Designing a minibinder against universal stress protein UspA

The target is the universal stress protein UspA from Clostridia, or possibly one domain of it. Its binding site combines an exposed strand edge with a neighbouring helical surface.

Target sequence: MKILLAVDGSENSLRAAEQALKLARLNQEVQVTALYVGPSCYDLFPEPGVCAWIQQKELDKEIETRAAAALDKVKEIFQPAGVPLQTAVERGDSGKAICRLAEEKGFDLVIMGSRGHGDLANVFLGSVSHKVLHTCRLPVMIVK

Starting binder, 89 residues: HPKPKQYVVDFVQYKPNGEPDDFAGLHSTDLEEALDLGRLIVGEVAQDDPADAAFLYEVEDDEKGIYYPLIYIDADGNLFLFPPSARRQ

Folding the sequences together gives this model.
């Protein structure tokens, strides 16, 4: 069973990582890939006109930093258990990227948190998880 | 064109006061898939930090929060059907 674990480094996404680890630890046929989807330039720099002035190199560095921060936290969860973890980084619309990768690479299950970094604390489903549930054609486990 | 039926498996752990604490939901459009994954996930969770139960629902109207309970899954993965009266709301 191939699991795509979508993470952004938030506490909620790390609880989702713990659930993925539980499944993989007890079944060697479970393979986990942790995915970070980098935000758009506008999500990083919402001020009008700022994205027109950002050099691509500076944007790439920021995305690499955020991806490493999120994925390293997941590696810290998996490493003590000795469970193999693959990682991937994508850019663009998070919901579309999650569903595209899951379908194209033959994943069996998507696991993700109910909310991410940009979502209000009292919202049950964030914008990304809501889009994934309406877009993906495979099972999705939402972790609170 | 028709919207497929949706199923949700809620994974719960009971607090000492008897209140359920639902910590995850599995969403699928296929009943057999929801059951198979639901049973698998209950079994794995039960070994480390046990889920006491899982509840499989058919989603009647997600916007109105209308869900029909179909199946109870115990911590050992045994399946129990809800009575027909419980599924008619």

The target's strand edge runs through V140, M141, I142 and V143, between loop residues P139 and K144. The nearby target helix presents nonpolar L23 and L26, polar Q19, and positively charged K22 and R25. The binder pairs its second strand with the edge and lays its first helix against the helical surface.

All structures here are modelled, so every effect on binding is a prediction rather than a measurement. Each trial mutates the running best, initially the starting binder, and is compared with it.

Trial 1. What do L26K in the binder's second strand and E33Q in its first helix do?

Prediction: The variant is expected to be a far weaker binder, and neither mutation is kept. Binder L26 originally rests on target M141, and binder E33 on target P139, but the variant cannot be placed reliably. Burying a charge against methionine may be costly, although the two mutations are not separated.

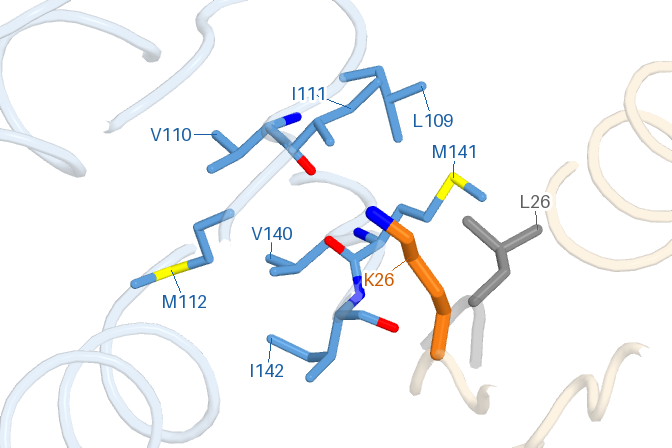
L26K, overlaid on the earlier design's pose, with the old side chain gray, the new one orange, and target residues including V140, M141 and I142 blue. These views use one predicted model apiece and draw its polar contacts as dashes; some don't hold up in repeat predictions, and the text doesn't count them.

Trial 2. What about L26M in the binder's second strand, with I41V in its first helix?

Prediction: Predicted affinity is far lower, so the starting binder stays. Binder L26 and I41 both meet target M141 beforehand, and I41 also reaches target L23. Afterwards, no dependable binding arrangement emerges. Both replacements are nonpolar, which suggests that shape matters at one or both positions.

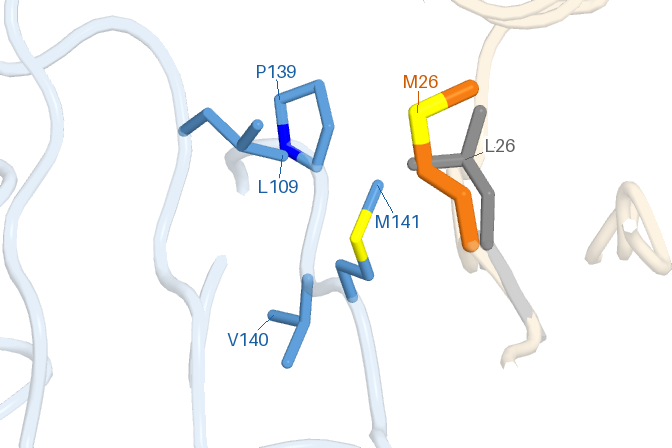
L26M beside target L109, P139, V140 and M141.

Trial 3. How do V45L and D48E, both in the binder's first helix, fare?

Prediction: This design is predicted to bind more tightly and becomes the running best. Binder V45 only grazes target Q19, whereas L45 packs against target K22. Binder E48 retains the salt bridge to target R25. Each side chain gains a carbon, and the added reach may help at either position.

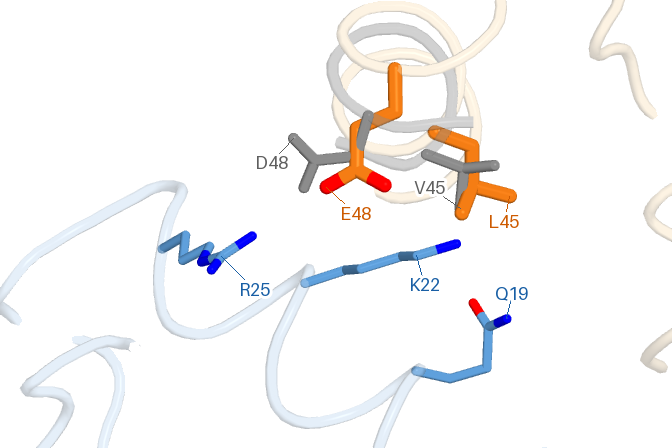
V45L and D48E with target Q19, K22 and R25.

Trial 4. What follows from G25R in the binder's second strand?

Prediction: Predicted affinity is about the same, and the mutation is not kept. Arginine makes the same backbone hydrogen bond to target I142 as glycine, as strand pairing needs no side chain. Elsewhere, binder D22 loses its salt bridge to target K144, with no evident net cost.

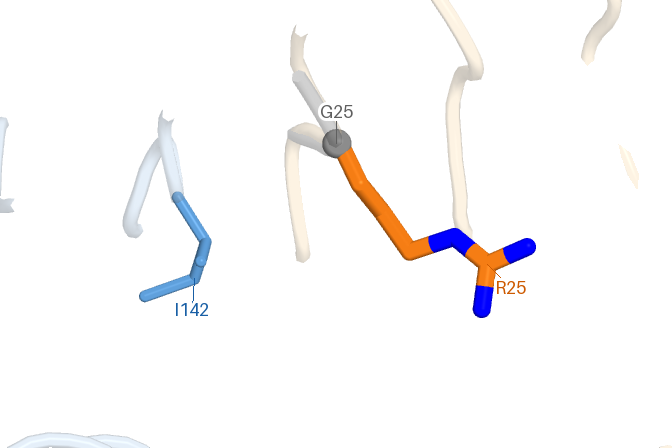
G25R next to target I142.

Trial 5. How does L45Q in the binder's first helix affect binding?

Prediction: The variant is predicted to bind more weakly, so leucine stays. Its packing against target K22 gives way to a glancing contact with target Q19. Lysine has a long hydrocarbon stem beneath its charge, which probably suits leucine better than polar glutamine.

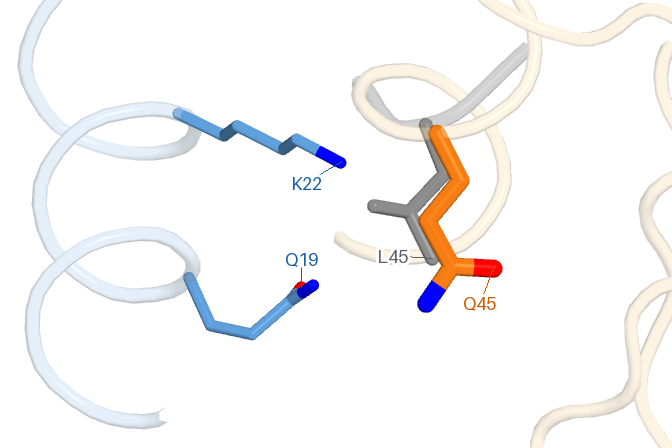
L45Q near target Q19 and K22.

Trial 6. What happens with E44I in the binder's first helix?

Prediction: Predicted affinity is far higher, making this the running best. Glutamate already lies against target L23 and L26; isoleucine keeps both contacts and adds target N27. The likely benefit is that a nonpolar side chain now covers the leucines, sparing the cost of drawing a charge out of water. Packing also shifts elsewhere: binder L45 takes over from I41 against target L23, and binder H27 reaches target I142.

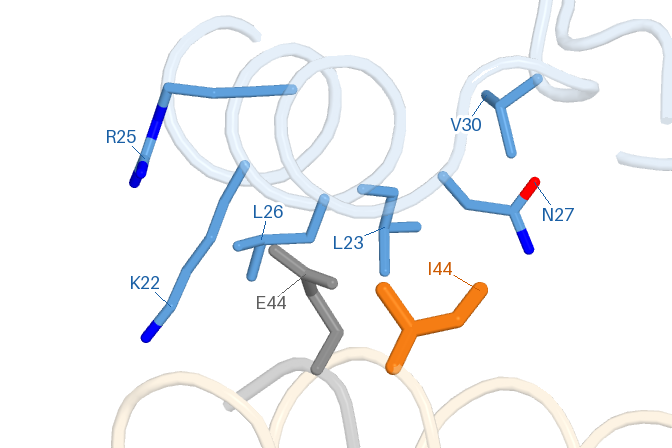
E44I among target residues including L23, L26 and N27.

Trial 7. What is the effect of H27R in the binder's second strand?

Prediction: A weaker binder is expected, and histidine is retained. Both residues touch target L133 and form a backbone hydrogen bond with target V140, but arginine loses the contact with target I142. The compact ring may fit here better than a long, charged chain. Binder L26 gains a contact with target P139, apparently without compensating.

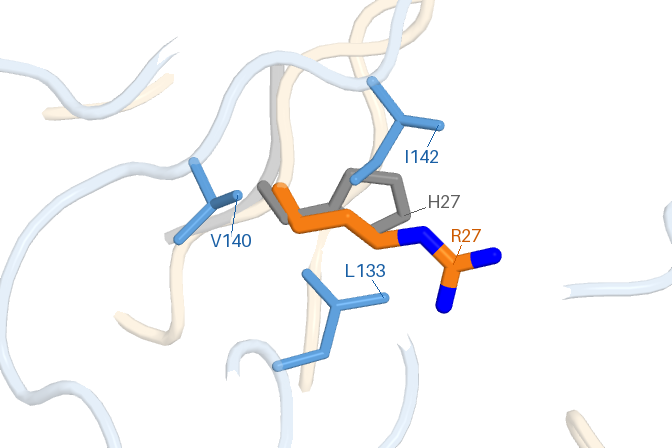
H27R with target L133, V140 and I142.

Trial 8. What if D22V and G25R are combined in the binder's second strand?

Prediction: The pair leaves predicted affinity essentially unchanged and is not carried forward. Binder V22 merely brushes target K144, where aspartate forms a salt bridge, while binder R25 preserves the backbone bond to target I142. Binder H27 slips off target I142, and binder E48 trades a salt bridge with target K22 for contact with target L26. The bridge to K144 again looks dispensable.

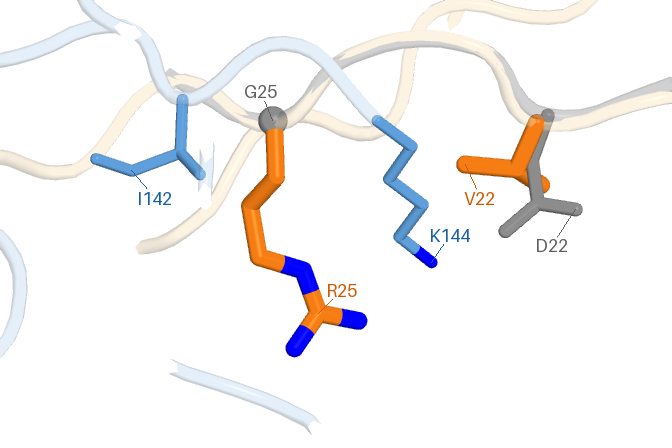
D22V and G25R alongside target I142 and K144.

Trial 9. How does the binder respond to L45W in its first helix?

Prediction: It is predicted to bind about as tightly, so L45 remains. Tryptophan keeps leucine's contacts with target K22 and L23 and extends to target Q19 and M141, while binder I41 regains target L23. There seems to be room for a large ring, but touching more residues brings no clear advantage.

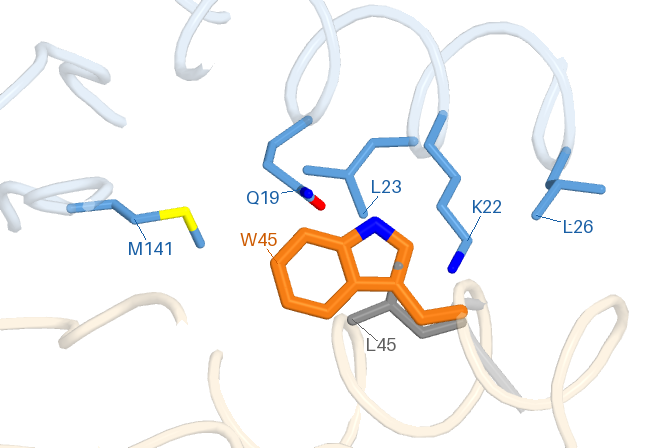
L45W with target Q19, K22, L23, L26 and M141.

Trial 10. What does F23V do in the binder's second strand?

Prediction: Predicted affinity is lower, and the mutation is dropped. The backbone hydrogen bond to target K144 survives, but packing against target Q19 disappears. Valine suits strands well, yet is probably too short to cover the surface that the aromatic ring reaches.

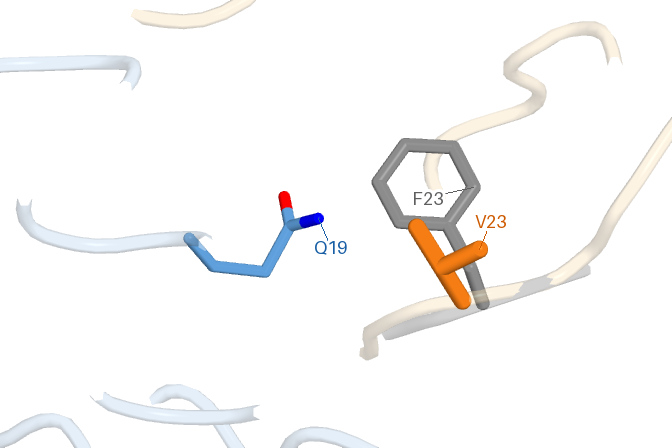
F23V beside target Q19.

Trial 11. And what does F23P do at the same binder position?

Prediction: This variant is also expected to be a weaker binder, so F23 stays. Proline keeps the backbone bond to target K144 but loses target Q19. Binder A24 and L40 also part from target V143 and M1, respectively. New hydrogen bonds from binder Q13 to target Q19 and K22 do not appear to offset the missing packing.

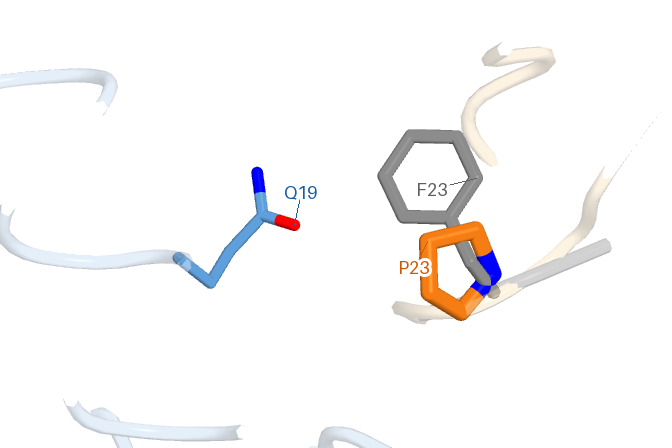
F23P beside target Q19.

Trial 12. What comes of L40I with E48R, both in the binder's first helix?

Prediction: The design is predicted to bind far more weakly and is set aside. Binder L40 leans on target M1, whereas I40 finds no lasting partner. Binder E48 forms salt bridges with target K22 and R25, whereas R48 puts a positive charge near that same arginine. Repulsion is a plausible cause, though the lost packing may contribute too.

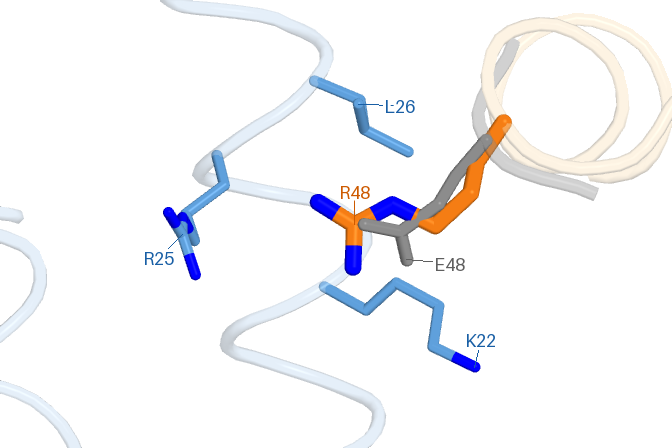
E48R facing target K22, R25 and L26.

Trial 13. How does F11W in the binder's first strand fare?

Prediction: A far weaker binder is expected, so phenylalanine stays. Either ring sits against target M141, but with tryptophan, binder A24 loses its own contact with that methionine. The larger ring may disturb a close fit, despite new contacts from binder K3 to target H134 and from binder E48 to target L26.

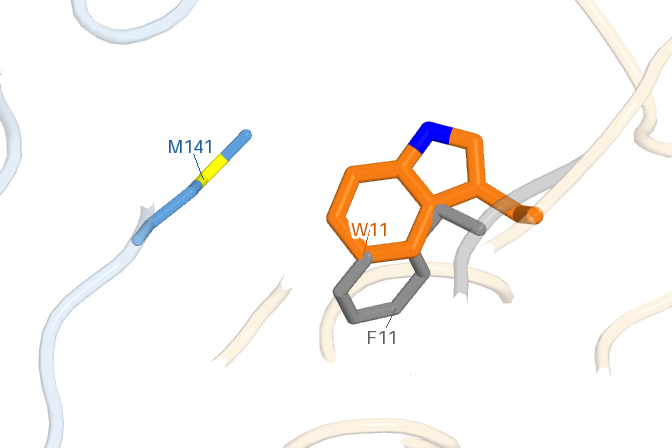
F11W against target M141.

Trial 14. What about F11Y in the binder's first strand, with E48D in its first helix?

Prediction: Predicted affinity is much lower, and both mutations are discarded. Binder Y11 still meets target M141, while D48 touches target L26 but lacks the salt bridges to target K22 and R25. A hydroxyl in nonpolar surroundings, a shorter acidic side chain, or both could be responsible.

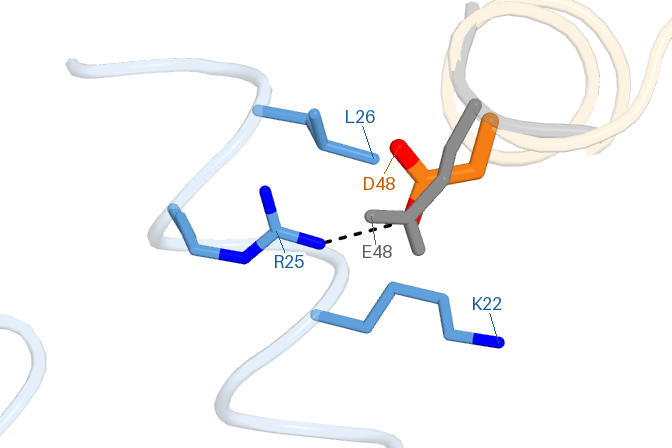
E48D near target K22, R25 and L26.

Trial 15. What happens when G25R in the binder's second strand accompanies E33K in its first helix?

Prediction: The combination is predicted to bind more tightly and becomes the running best. Binder R25 maintains the backbone bond to target I142, and K33, like glutamate, rests on target P139. Binder L26 and S28 now meet that proline too, and binder E48 reaches target L26, while binder H27 leaves target I142. G25R makes little difference in earlier trials, which points toward E33K or the pairing, but E33K is not tested alone.

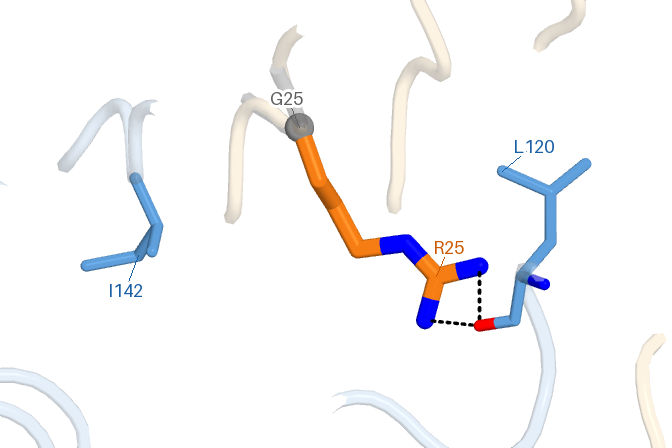
G25R with target L120 and I142.

Trial 16. What is the effect of D52I in the binder's third strand?

Prediction: The variant is expected to be a stronger binder and takes over as the running best. Neither aspartate nor isoleucine makes sustained contact with the target, so the contacts do not explain the gain.

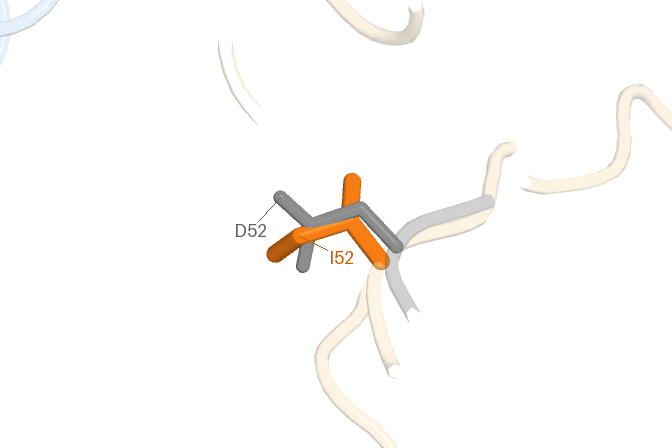
D52I, with no target residue close enough to be drawn.

Trial 17. How does A24Y in the binder's second strand affect binding?

Prediction: Predicted affinity is far lower, so alanine is kept. Alanine fits against target M141 and V143; tyrosine keeps M141 but exchanges V143 for target Q19. Binder F23 loses its packing against Q19, as does binder D22 against target K144, although binder H27 regains target I142. The bulky ring probably crowds its neighbours where a methyl group suffices.

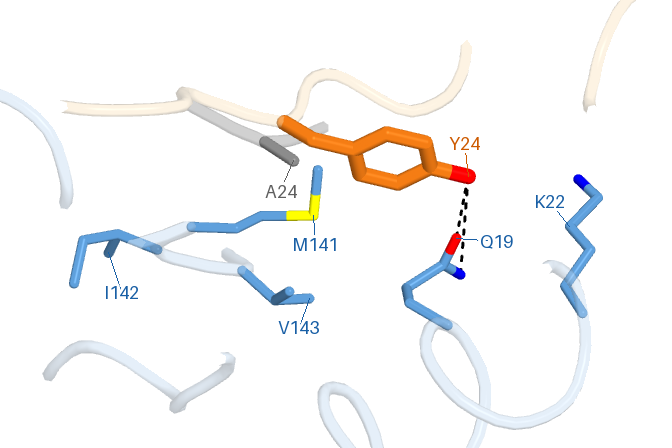
A24Y among target residues including Q19, M141 and V143.

Trial 18. What does Q6E do in the binder's first strand?

Prediction: Expected binding strength hardly moves, and the running best stands. Neither residue engages the target consistently, so the added charge presumably has little to act on. Binder D22 stops packing against target K144, with no apparent penalty.

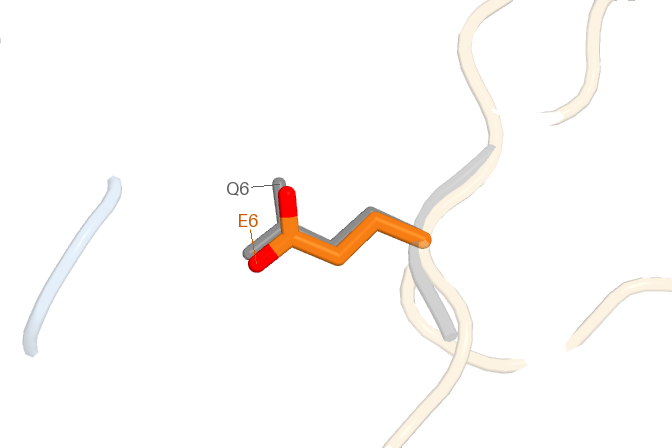
Q6E, with no target residue near enough to show.

Trial 19. What follows from F23D in the binder's second strand?

Prediction: The variant is predicted to bind more weakly and is not kept. Aspartate holds the backbone bond to target K144 but, like valine and proline, gives up target Q19. Binder D22, A24 and L26 also lose packing against target K144, V143 and P139, respectively, while binder H27 regains target I142. The loss shared by these replacements suggests that the ring itself matters.

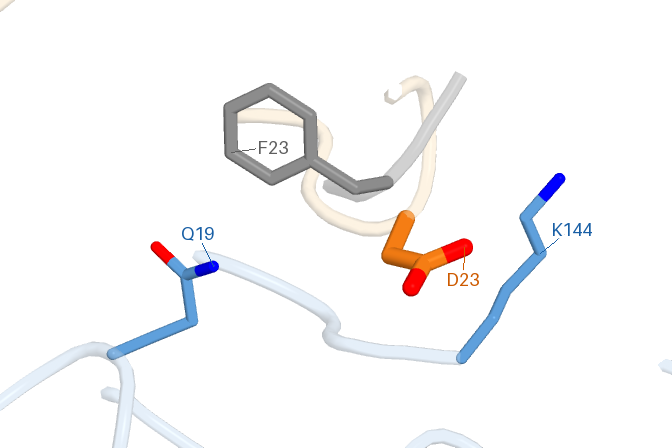
F23D with target Q19 and K144.

The overall best design comes from trial 16 and carries G25R, E33K, E44I, V45L, D48E and D52I. It is predicted to bind far more tightly than the starting binder, and its interface is modelled with confidence.

Final sequence: HPKPKQYVVDFVQYKPNGEPDDFARLHSTDLEKALDLGRLIVGILAQEDPAIAAFLYEVEDDEKGIYYPLIYIDADGNLFLFPPSARRQ

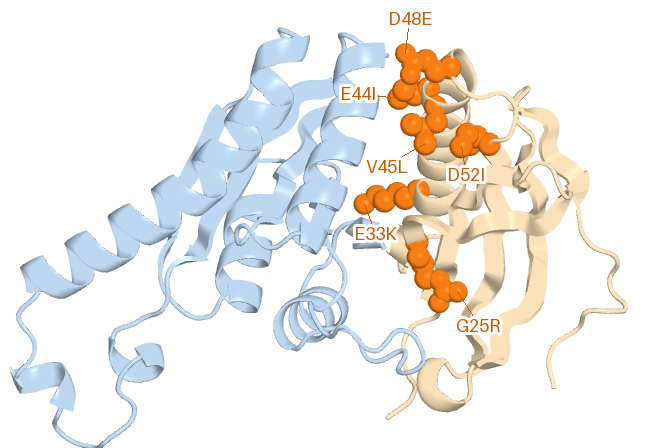
The whole final complex, with the target pale blue, the binder pale orange, and side chains that differ from the start as orange spheres.

Along the target's strand edge, the predictions favor backbone pairing from binder positions 23, 25 and 27 to target K144, I142 and V140, supported by well-sized side chains. These are phenylalanine at 23 against target Q19, small alanine at 24 against target M141 and V143, and histidine at 27 against target L133. Binder F11 and L26 add nonpolar cover over target M141, while binder positions 22 and 25 appear more tolerant.

On the binder's helix, the predictions favor nonpolar residues over target L23 and L26, most clearly isoleucine at 44, with leucine or tryptophan at 45. Glutamate at 48 facing target R25, leucine at 40, isoleucine at 41 and lysine at 33 are also favored, though that evidence comes only from paired mutations. Away from the interface, binder I52 helps predicted affinity for reasons that remain unclear.

The predictions argue against extra bulk at binder positions 11 and 24, losing the ring at 23, arginine at 27, polar side chains at 44 and 45, and probably a positive charge at 48.